# Mutating a minibinder against a Trapa RPW8 domain-containing protein

The starting design is a 92-residue minibinder that rests two helices against its target, an RPW8 domain-containing protein from Trapa. All structures and outcomes here are computed, and none has been measured.

Target sequence (possibly one domain of the protein): MVGDGSILVLVKKSASCSTANFNSFDGDLVGFEDQFLVMAELVTGSVLGTLTSQLLLEVRNGVKTCIMFGSHLKCLESTLEYINPIVENMDASNYKEEILPLHKLMEDGTALVTKARGISIINIFQWKNYSAKMKKLESDILKFLNLYVIAVARDIRNLQDRVKDMQSQITNMYSAIEDMKLKIDDMHLAIIKLPI

Starting binder: SSSDDLDDELDALTEILIDLFEMMNIISDIIDLLKAARAKAKKKGDEDSKKLAKILEKAIKANEDALAKLMKYAKYYAKKYEDTEKKKKKSS

In silico complex, binder last:
Amino acid sequence: MVGDGSILVLVKKSASCSTANFNSFDGDLVGFEDQFLVMAELVTGSVLGTLTSQLLLEVRNGVKTCIMFGSHLKCLESTLEYINPIVENMDASNYKEEILPLHKLMEDGTALVTKARGISIINIFQWKNYSAKMKKLESDILKFLNLYVIAVARDIRNLQDRVKDMQSQITNMYSAIEDMKLKIDDMHLAIIKLPI
Amino acid sequence: SSSDDLDDELDALTEILIDLFEMMNIISDIIDLLKAARAKAKKKGDEDSKKLAKILEKAIKANEDALAKLMKYAKYYAKKYEDTEKKKKKSS
């Protein structure tokens, strides 16, 4: 399998990966729609991963240098390091609405941390405001991550229910086949016993 | 030397300031937890919960007063840090 946008198109058509570039391009809605889905996934998934890494870098630099907010930044660093593998494995194509608020949080968070790092220690009156903002950032990141996890958990439960339905349908088909076999056997016996 | 003395003072002031901001954050977290507990007690609203809410109000006030004192200390040592840094610049 090839690991680019053509891989994503082939995965949707054949449940396998392929490259982003098509040599056989027919120009119809299928080709355009597949290219749009690749673009949307790249924008949502790779953008979130990039934004999270940018925020983590800004936080890590602040942990080394910031006197006023060292404990806030250490907490945020730990949270971002914990969620980073989860963010990298998020399904951007199926959970766009759950992922989009995280985009905004990572962008706003980077701006917040940059600004907080620039506050001179003589300006103590700003501590309460930025302390509250950094705690809210961490809380909001965890909140929207939890919403993503809940959405995935619901889809897993729905899949389990569908598997149970499929198992029931297979059982019913097996019973119907056995019933037809019995009817055929009965008709065969009745035919054998007919006069002449 | 006198430059080494100023470096030692800046290091000590940095440690004090880090500790003060850490204590301020801990107390701010305690205040937030106390406020959440008070809100829960007010929502429940029975007689025991009303008594608890009044106890929590006193605890919140005491911790807010402690935070304000820590902020005053942080302001004092931040100024001292800035003045010492300016002295170091002039002597080098």
């Amino acid at each position: 399998m090839v690991g680019d946008g053509s891989i994503l198109v082939l995965v949707k058509k054949s449940a396998s990966c392929s490259t982003a570039n098509f040599n056989s391009f027919d120009g119809d809605l299928v080709g355009f729609e597949d290219q749009f889905l690749v673009m949307a996934e790249l924008v949502t998934g790779s953008v979130l991963g990039t934004l999270t890494s940018q925020l983590l870098l800004e936080v890590r630099n602040g942990v080394k240098t910031c006197i006023m907010f060292g404990s806030h930044l250490k907490c945020l660093e730990s949270t971002l390091e914990y969620i980073n593998p989860i963010v990298e494995n998020m399904d951007a194509s199926n959970y766009k609405e759950e992922i989009l608020p995280l985009h905004k949080l990572m962008e706003d968070g980077t701006a917040l941390v940059t600004k907080a790092r620039g506050i001179s220690i003589i300006n103590i009156f700003q501590w309460k405001n930025y302390s509250a903002k950094m705690k809210k950032l961490e809380s909001d990141i965890l909140k929207f991550l939890n919403l993503y996890v809940i959405a995935v958990a619901r889809d897993i439960r729905n899949l389990q229910d569908r598997v149970k339905d499929m198992q029931s349908q297979i059982t019913n088909m097996y019973s119907a086949i056995e019933d037809m076999k019995l009817k055929i056997d009965d008709m065969h016996l009745a035919i054998i016993k007919l006069p002449i | 030397s006198s430059s080494d003395d100023l470096d030692d003072e800046l290091d000590a002031l940095t440690e004090i300031l880090i500790d003060l901001f850490e204590m301020m954050n801990i107390i701010s977290d305690i205040i937030d937890l106390l406020k959440a507990a008070r809100a829960k007690a007010k929502k429940k609203g029975d007689e025991d919960s009303k008594k608890l809410a009044k106890i929590l109000e006193k605890a919140i006030k005491a911790n807010e007063d402690a935070l304000a004192k820590l902020m005053k200390y942080a302001k004092y040592y931040a100024k001292k840090y800035e003045d010492t840094e300016k002295k170091k610049k002039k002597s080098s």

On binder helix 1, T14 touches target I67, F21 sits among target I67, M68, I124 and W127, and M24 and S28 lie against W127. Binder N25 hydrogen-bonds to target S71, H72 and K135, while D29 forms a salt bridge with K135. From helix 2, binder M71 meets target I124, and A78, K79 and Y81 cover the target loop bearing I121 and I122.

Every mutation is in the binder. Each trial is built on and compared with the reference, the best design so far.

## Trial 1: E22D/S28G/A78G/K79A

The modelled interface deteriorates. D22 gains a hydrogen bond to target S71, but the pose shifts, G28 leaves target W127, G78 only grazes target I121 and I122, and A79 releases I122. Binder E82 picks up I122 instead. Glycine removes packing surface and tends to destabilize helices, and either effect could contribute.

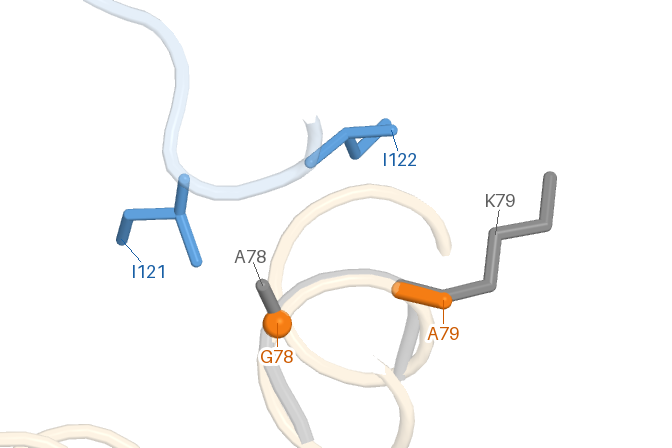
A78G/K79A near target I121 and I122, with the old binder laid onto the new pose; old side chains are gray, new ones orange and target residues blue. Only one of the repeated predictions is pictured each time, with dashes for its possible hydrogen bonds; only those that persist from model to model count as bonds in the text.

## Trial 2: F21M/A74L

Here the modelled interface deteriorates sharply, leaving no reliable pose. Flexible methionine may fill the space among target I67, M68, I124 and W127 less well than the F21 ring. Leucine also adds bulk where A74 skimmed target I124, so the cause is unresolved.

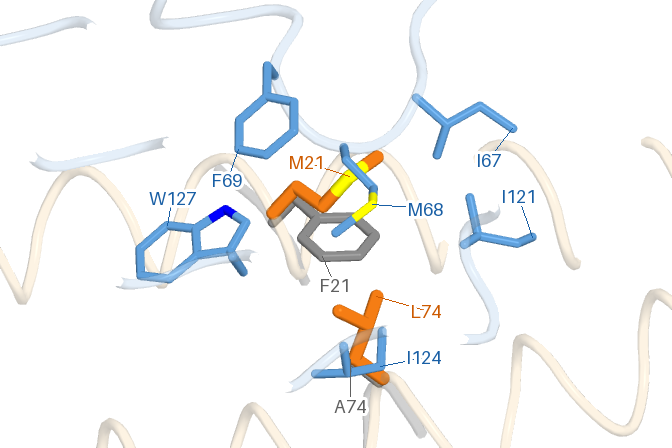
F21M/A74L laid onto the earlier pose, with target I67, M68, I124 and W127.

## Trial 3: L17V/E22P/S28L/E82G

These mutations make the modelled interface deteriorate severely, and the binder has no dependable placement. Apart from S28 on target W127, the replaced residues made only glancing contacts. Proline at 22 cannot donate a backbone hydrogen bond and plausibly disrupts helix 1.

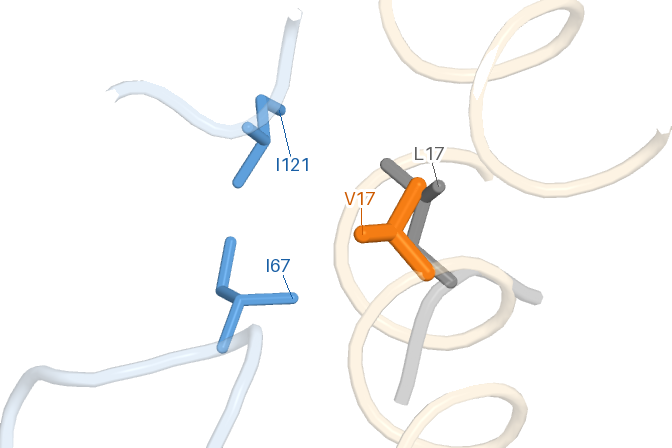
L17V laid onto the earlier pose, beside target I67 and I121.

## Trial 4: F21L/L67P/K75F/K79H

The modelled interface deteriorates greatly, with no trustworthy pose. The binder gives up the F21 ring and the K79 side chain that lay on target I122, while proline enters helix 2. Poorer packing and a distorted helix are both possible.

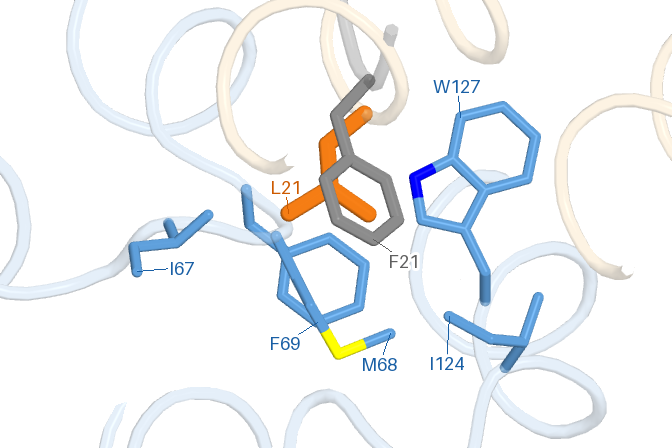
F21L laid onto the earlier pose, among target I67, M68, I124 and W127.

## Trial 5: I18R/D29N

With this pair, the modelled interface improves. I18 only brushed target I67, whereas R18 packs against it and hydrogen-bonds to the backbone of target K64. Arginine suits such a site, offering a greasy stem and a tip that donates hydrogen bonds. N29 trades the salt bridge with target K135 for a hydrogen bond, and binder D32 takes over the bridge as the pose shifts. Both mutations enter the reference, their separate effects unknown.

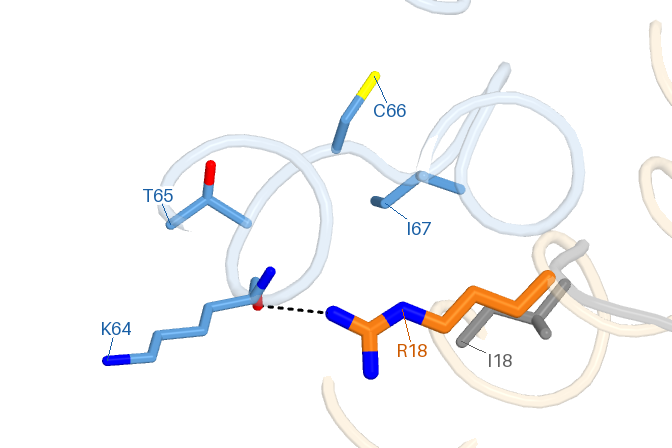
I18R beside target K64, T65, C66 and I67.

## Trial 6: D5E/N25Y/S28D/L33N

The modelled interface improves on the new reference. Y25 replaces hydrogen bonds to target S71 and H72 with broad packing on S71, H72 and K135. D28 retains the contact with target W127, packs on target K128 and forms salt bridges with K128 and K135, although binder M71 loses K128. A larger packing face and complementary charge probably explain the gain, since positions 5 and 33 have no lasting target contact. All four mutations are carried forward.

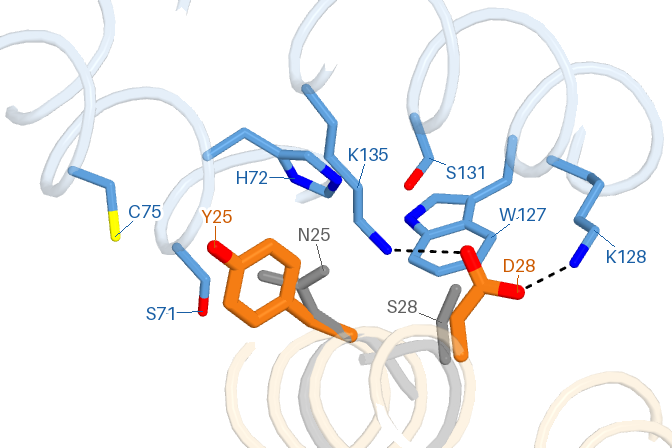
N25Y/S28D with target S71, H72, W127, K128 and K135.

## Trial 7: F21V/E22S/M24H/K75L

The modelled interface deteriorates drastically, and no credible pose emerges. Valine is much smaller than F21 and sits poorly in helices, while histidine puts a polar ring where M24 met target W127. Both may weaken the hydrophobic centre. K75, which lay against target I124, changes too.

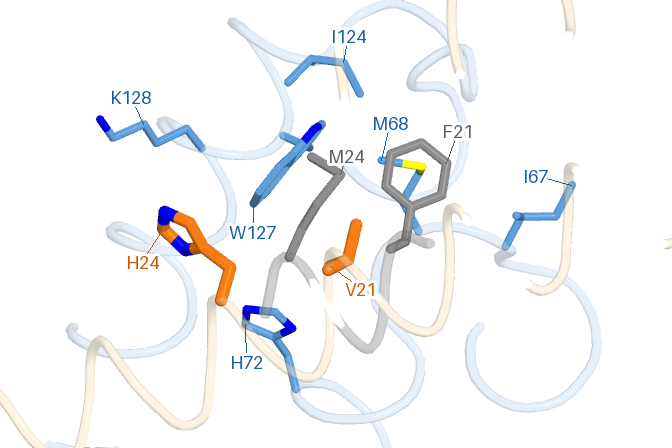
F21V/M24H near target I67, M68, I124 and W127.

## Trial 8: T14N/R18E/Y25E/I30L

A pose survives, but the modelled interface deteriorates steeply. N14 still meets target I67, and L30 stays clear of the target. E18 loses the bond to the target K64 backbone and most contact with I67; a carboxylate cannot donate hydrogen bonds as arginine does. E25 bonds to target H72 and S131 but surrenders packing on S71 and K135. These losses seem to outweigh the new bonds.

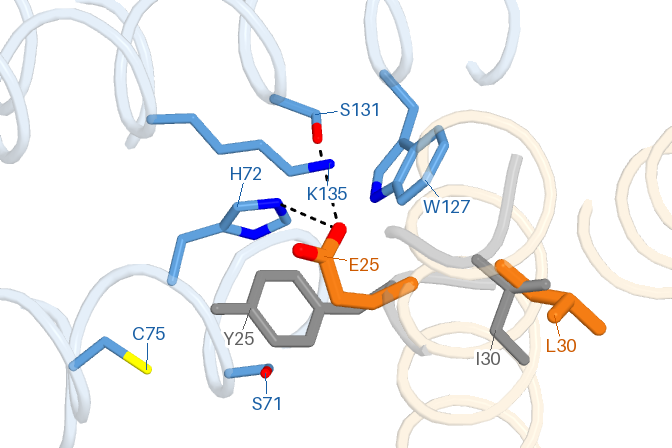
Y25E/I30L, with target S71, H72, S131 and K135.

## Trial 9: Y25A/M71E

This pair causes the modelled interface to deteriorate. A25 scarcely reaches target S71 and H72 and loses K135, while E71 retreats from target I124. Both helices shed packing, and a charged side chain is probably a poor partner for that isoleucine.

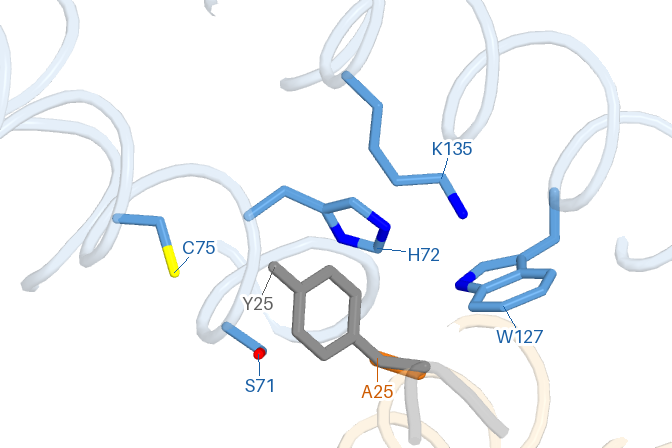
Y25A facing target S71, H72, W127 and K135.

## Trial 10: F21W/A78S

The modelled interface deteriorates, although W21 keeps the same partners as F21. S78 bonds to the backbone of target I121 but lets go of I122, and binder R18 loses its bond to target K64. The larger ring may nudge helix 1, though serine could also be responsible.

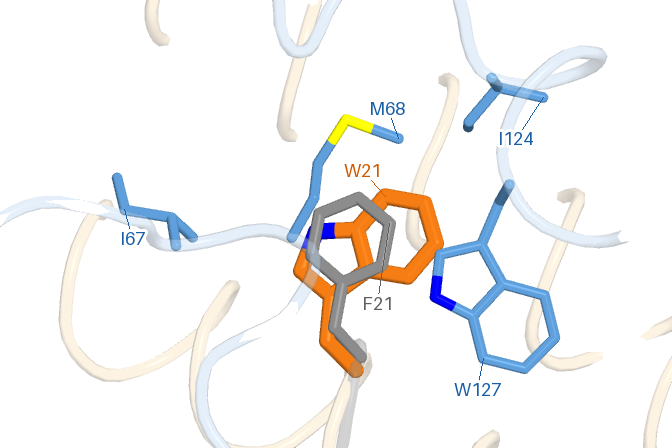
F21W among target I67, M68, I124 and W127.

## Trial 11: R18K/Y25T

Under these substitutions the modelled interface deteriorates. K18 preserves the positive charge and the packing on target I67, yet misses the K64 backbone, suggesting that arginine's reach and shape matter. T25 touches target S71 and H72 but falls short of K135.

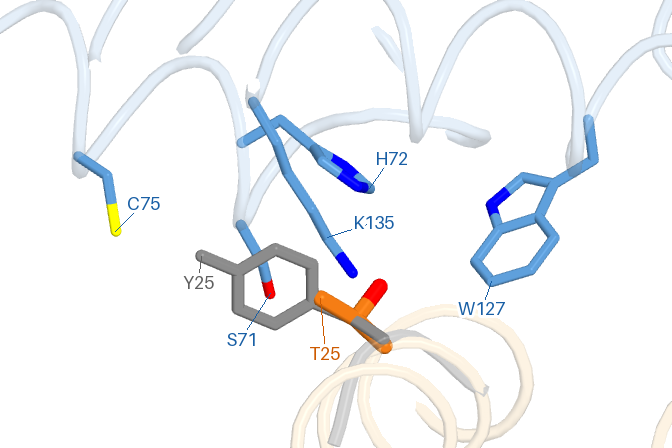
Y25T near target S71, H72 and K135.

## Trial 12: L17H/R18K/M24Q/N29S

The modelled interface deteriorates heavily, and the pose moves. K18 lacks the bond to target K64 and now hardly meets I67. H17 packs on target I121, Q24 stays on W127 and S29 still bonds to K135. Placing polar groups against hydrophobic residues may carry a cost even when contact persists.

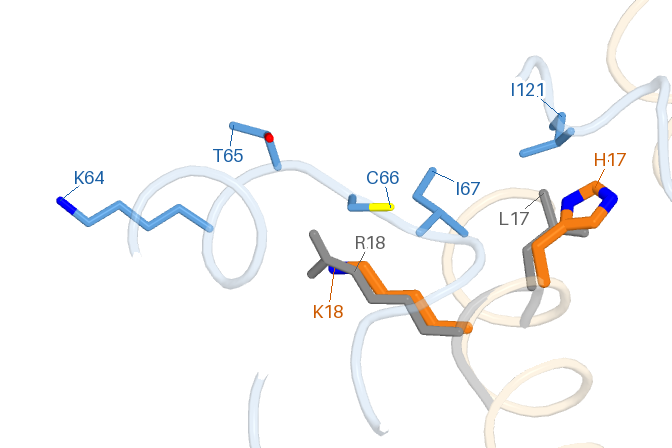
R18K/L17H with target K64, I67 and I121.

## Trial 13: L17I/R18Y/D28E/A78V

For this variant the modelled interface deteriorates. I17 changes little. Y18 keeps target I67 but bonds to target K74 in place of the K64 backbone. E28 holds target W127 and K135 and gains S131, yet loses K128, so the shorter aspartate may fit better between the lysines. V78 drops target I122.

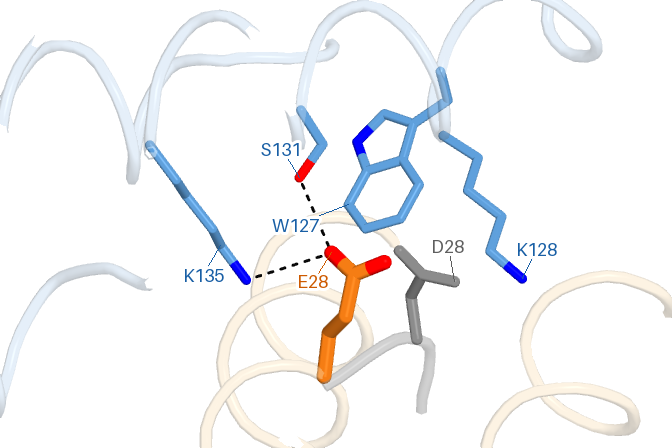
D28E among target W127, K128, S131 and K135.

## Trial 14: E22D/K79I

The modelled interface is essentially unchanged. D22 hydrogen-bonds to target S71, I79 packs on target I122, and binder K75 also engages I122. The contacts do not explain why these additions bring no gain. The reference stays.

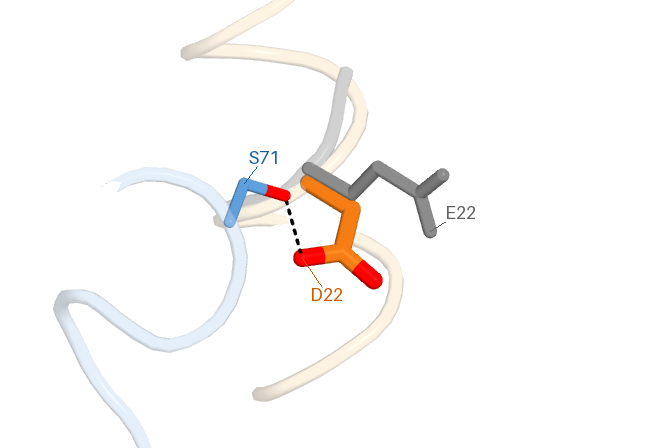
E22D beside target S71.

## Trial 15: Y73K/E82D

These mutations leave the modelled interface about level, and are not kept. Position 73 remains away from the target, and D82 gives up only a faint touch on target I122. Elsewhere, binder F21 gains target I121 and Y81 gains I67, while A78 loses I122. Both mutated positions appear peripheral.

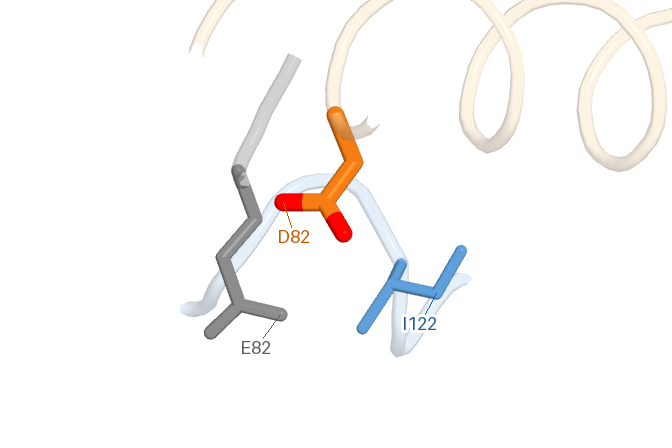
E82D near target I122.

## Trial 16: E22Q/Y25H/M71Y/K79S

The modelled interface holds roughly steady, so the reference stands. H25 keeps a ring against target S71 and H72 and bonds to S71, but loses K135. Q22 packs on S71, while S79 only skims target I122. Y71 retains target I124 and adds packing and a backbone hydrogen bond at target F125. Gains and losses may cancel.

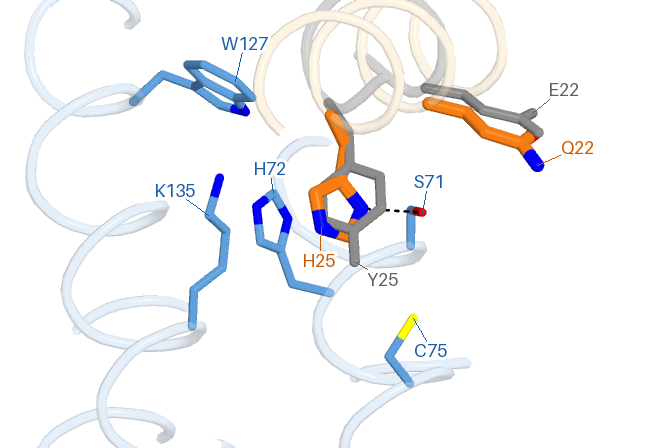
Y25H/E22Q with target S71, H72 and K135.

## What the target wants from a binder

The best design is the one from trial 6, carrying D5E/I18R/N25Y/S28D/D29N/L33N. Its modelled interface is greatly improved over the start and is predicted with confidence.

Final binder: SSSDELDDELDALTEILRDLFEMMYIIDNIIDNLKAARAKAKKKGDEDSKKLAKILEKAIKANEDALAKLMKYAKYYAKKYEDTEKKKKKSS

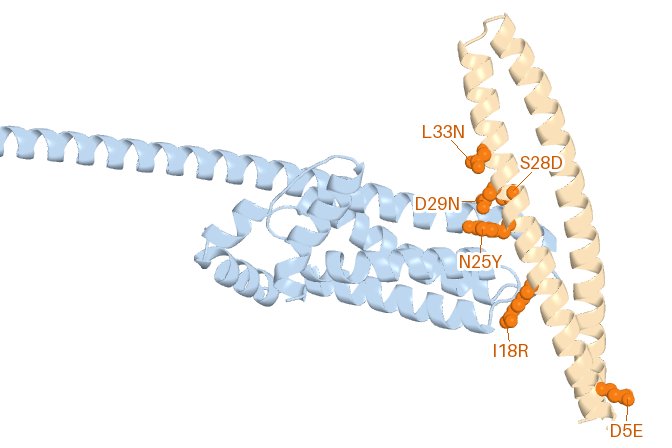
The final complex, with the target pale blue, the binder pale orange and side chains that differ from the start as orange spheres.

Because mutations always came in groups, preferences at single positions remain inferences. The predictions favor a hydrophobic centre, with binder F21 among target I67, M68, I124 and W127, and M24 against W127. On helix 2 they favor an uncharged packing residue at 71 against target I124, with A78 and Y81 on the I121 and I122 loop.

Around that centre, they favor arginine at binder 18 to reach the target K64 backbone, and a ring at 25 (tyrosine, or possibly histidine) over target S71 and H72. Binder D28 complements target K128 and K135, with N29 and D32 also engaging K135.

The predictions argue against replacing F21, R18 or A78, shrinking position 25, or putting proline or glycine into the helices. Extra contacts at the rim, such as those from positions 22 and 79, bring no clear predicted benefit.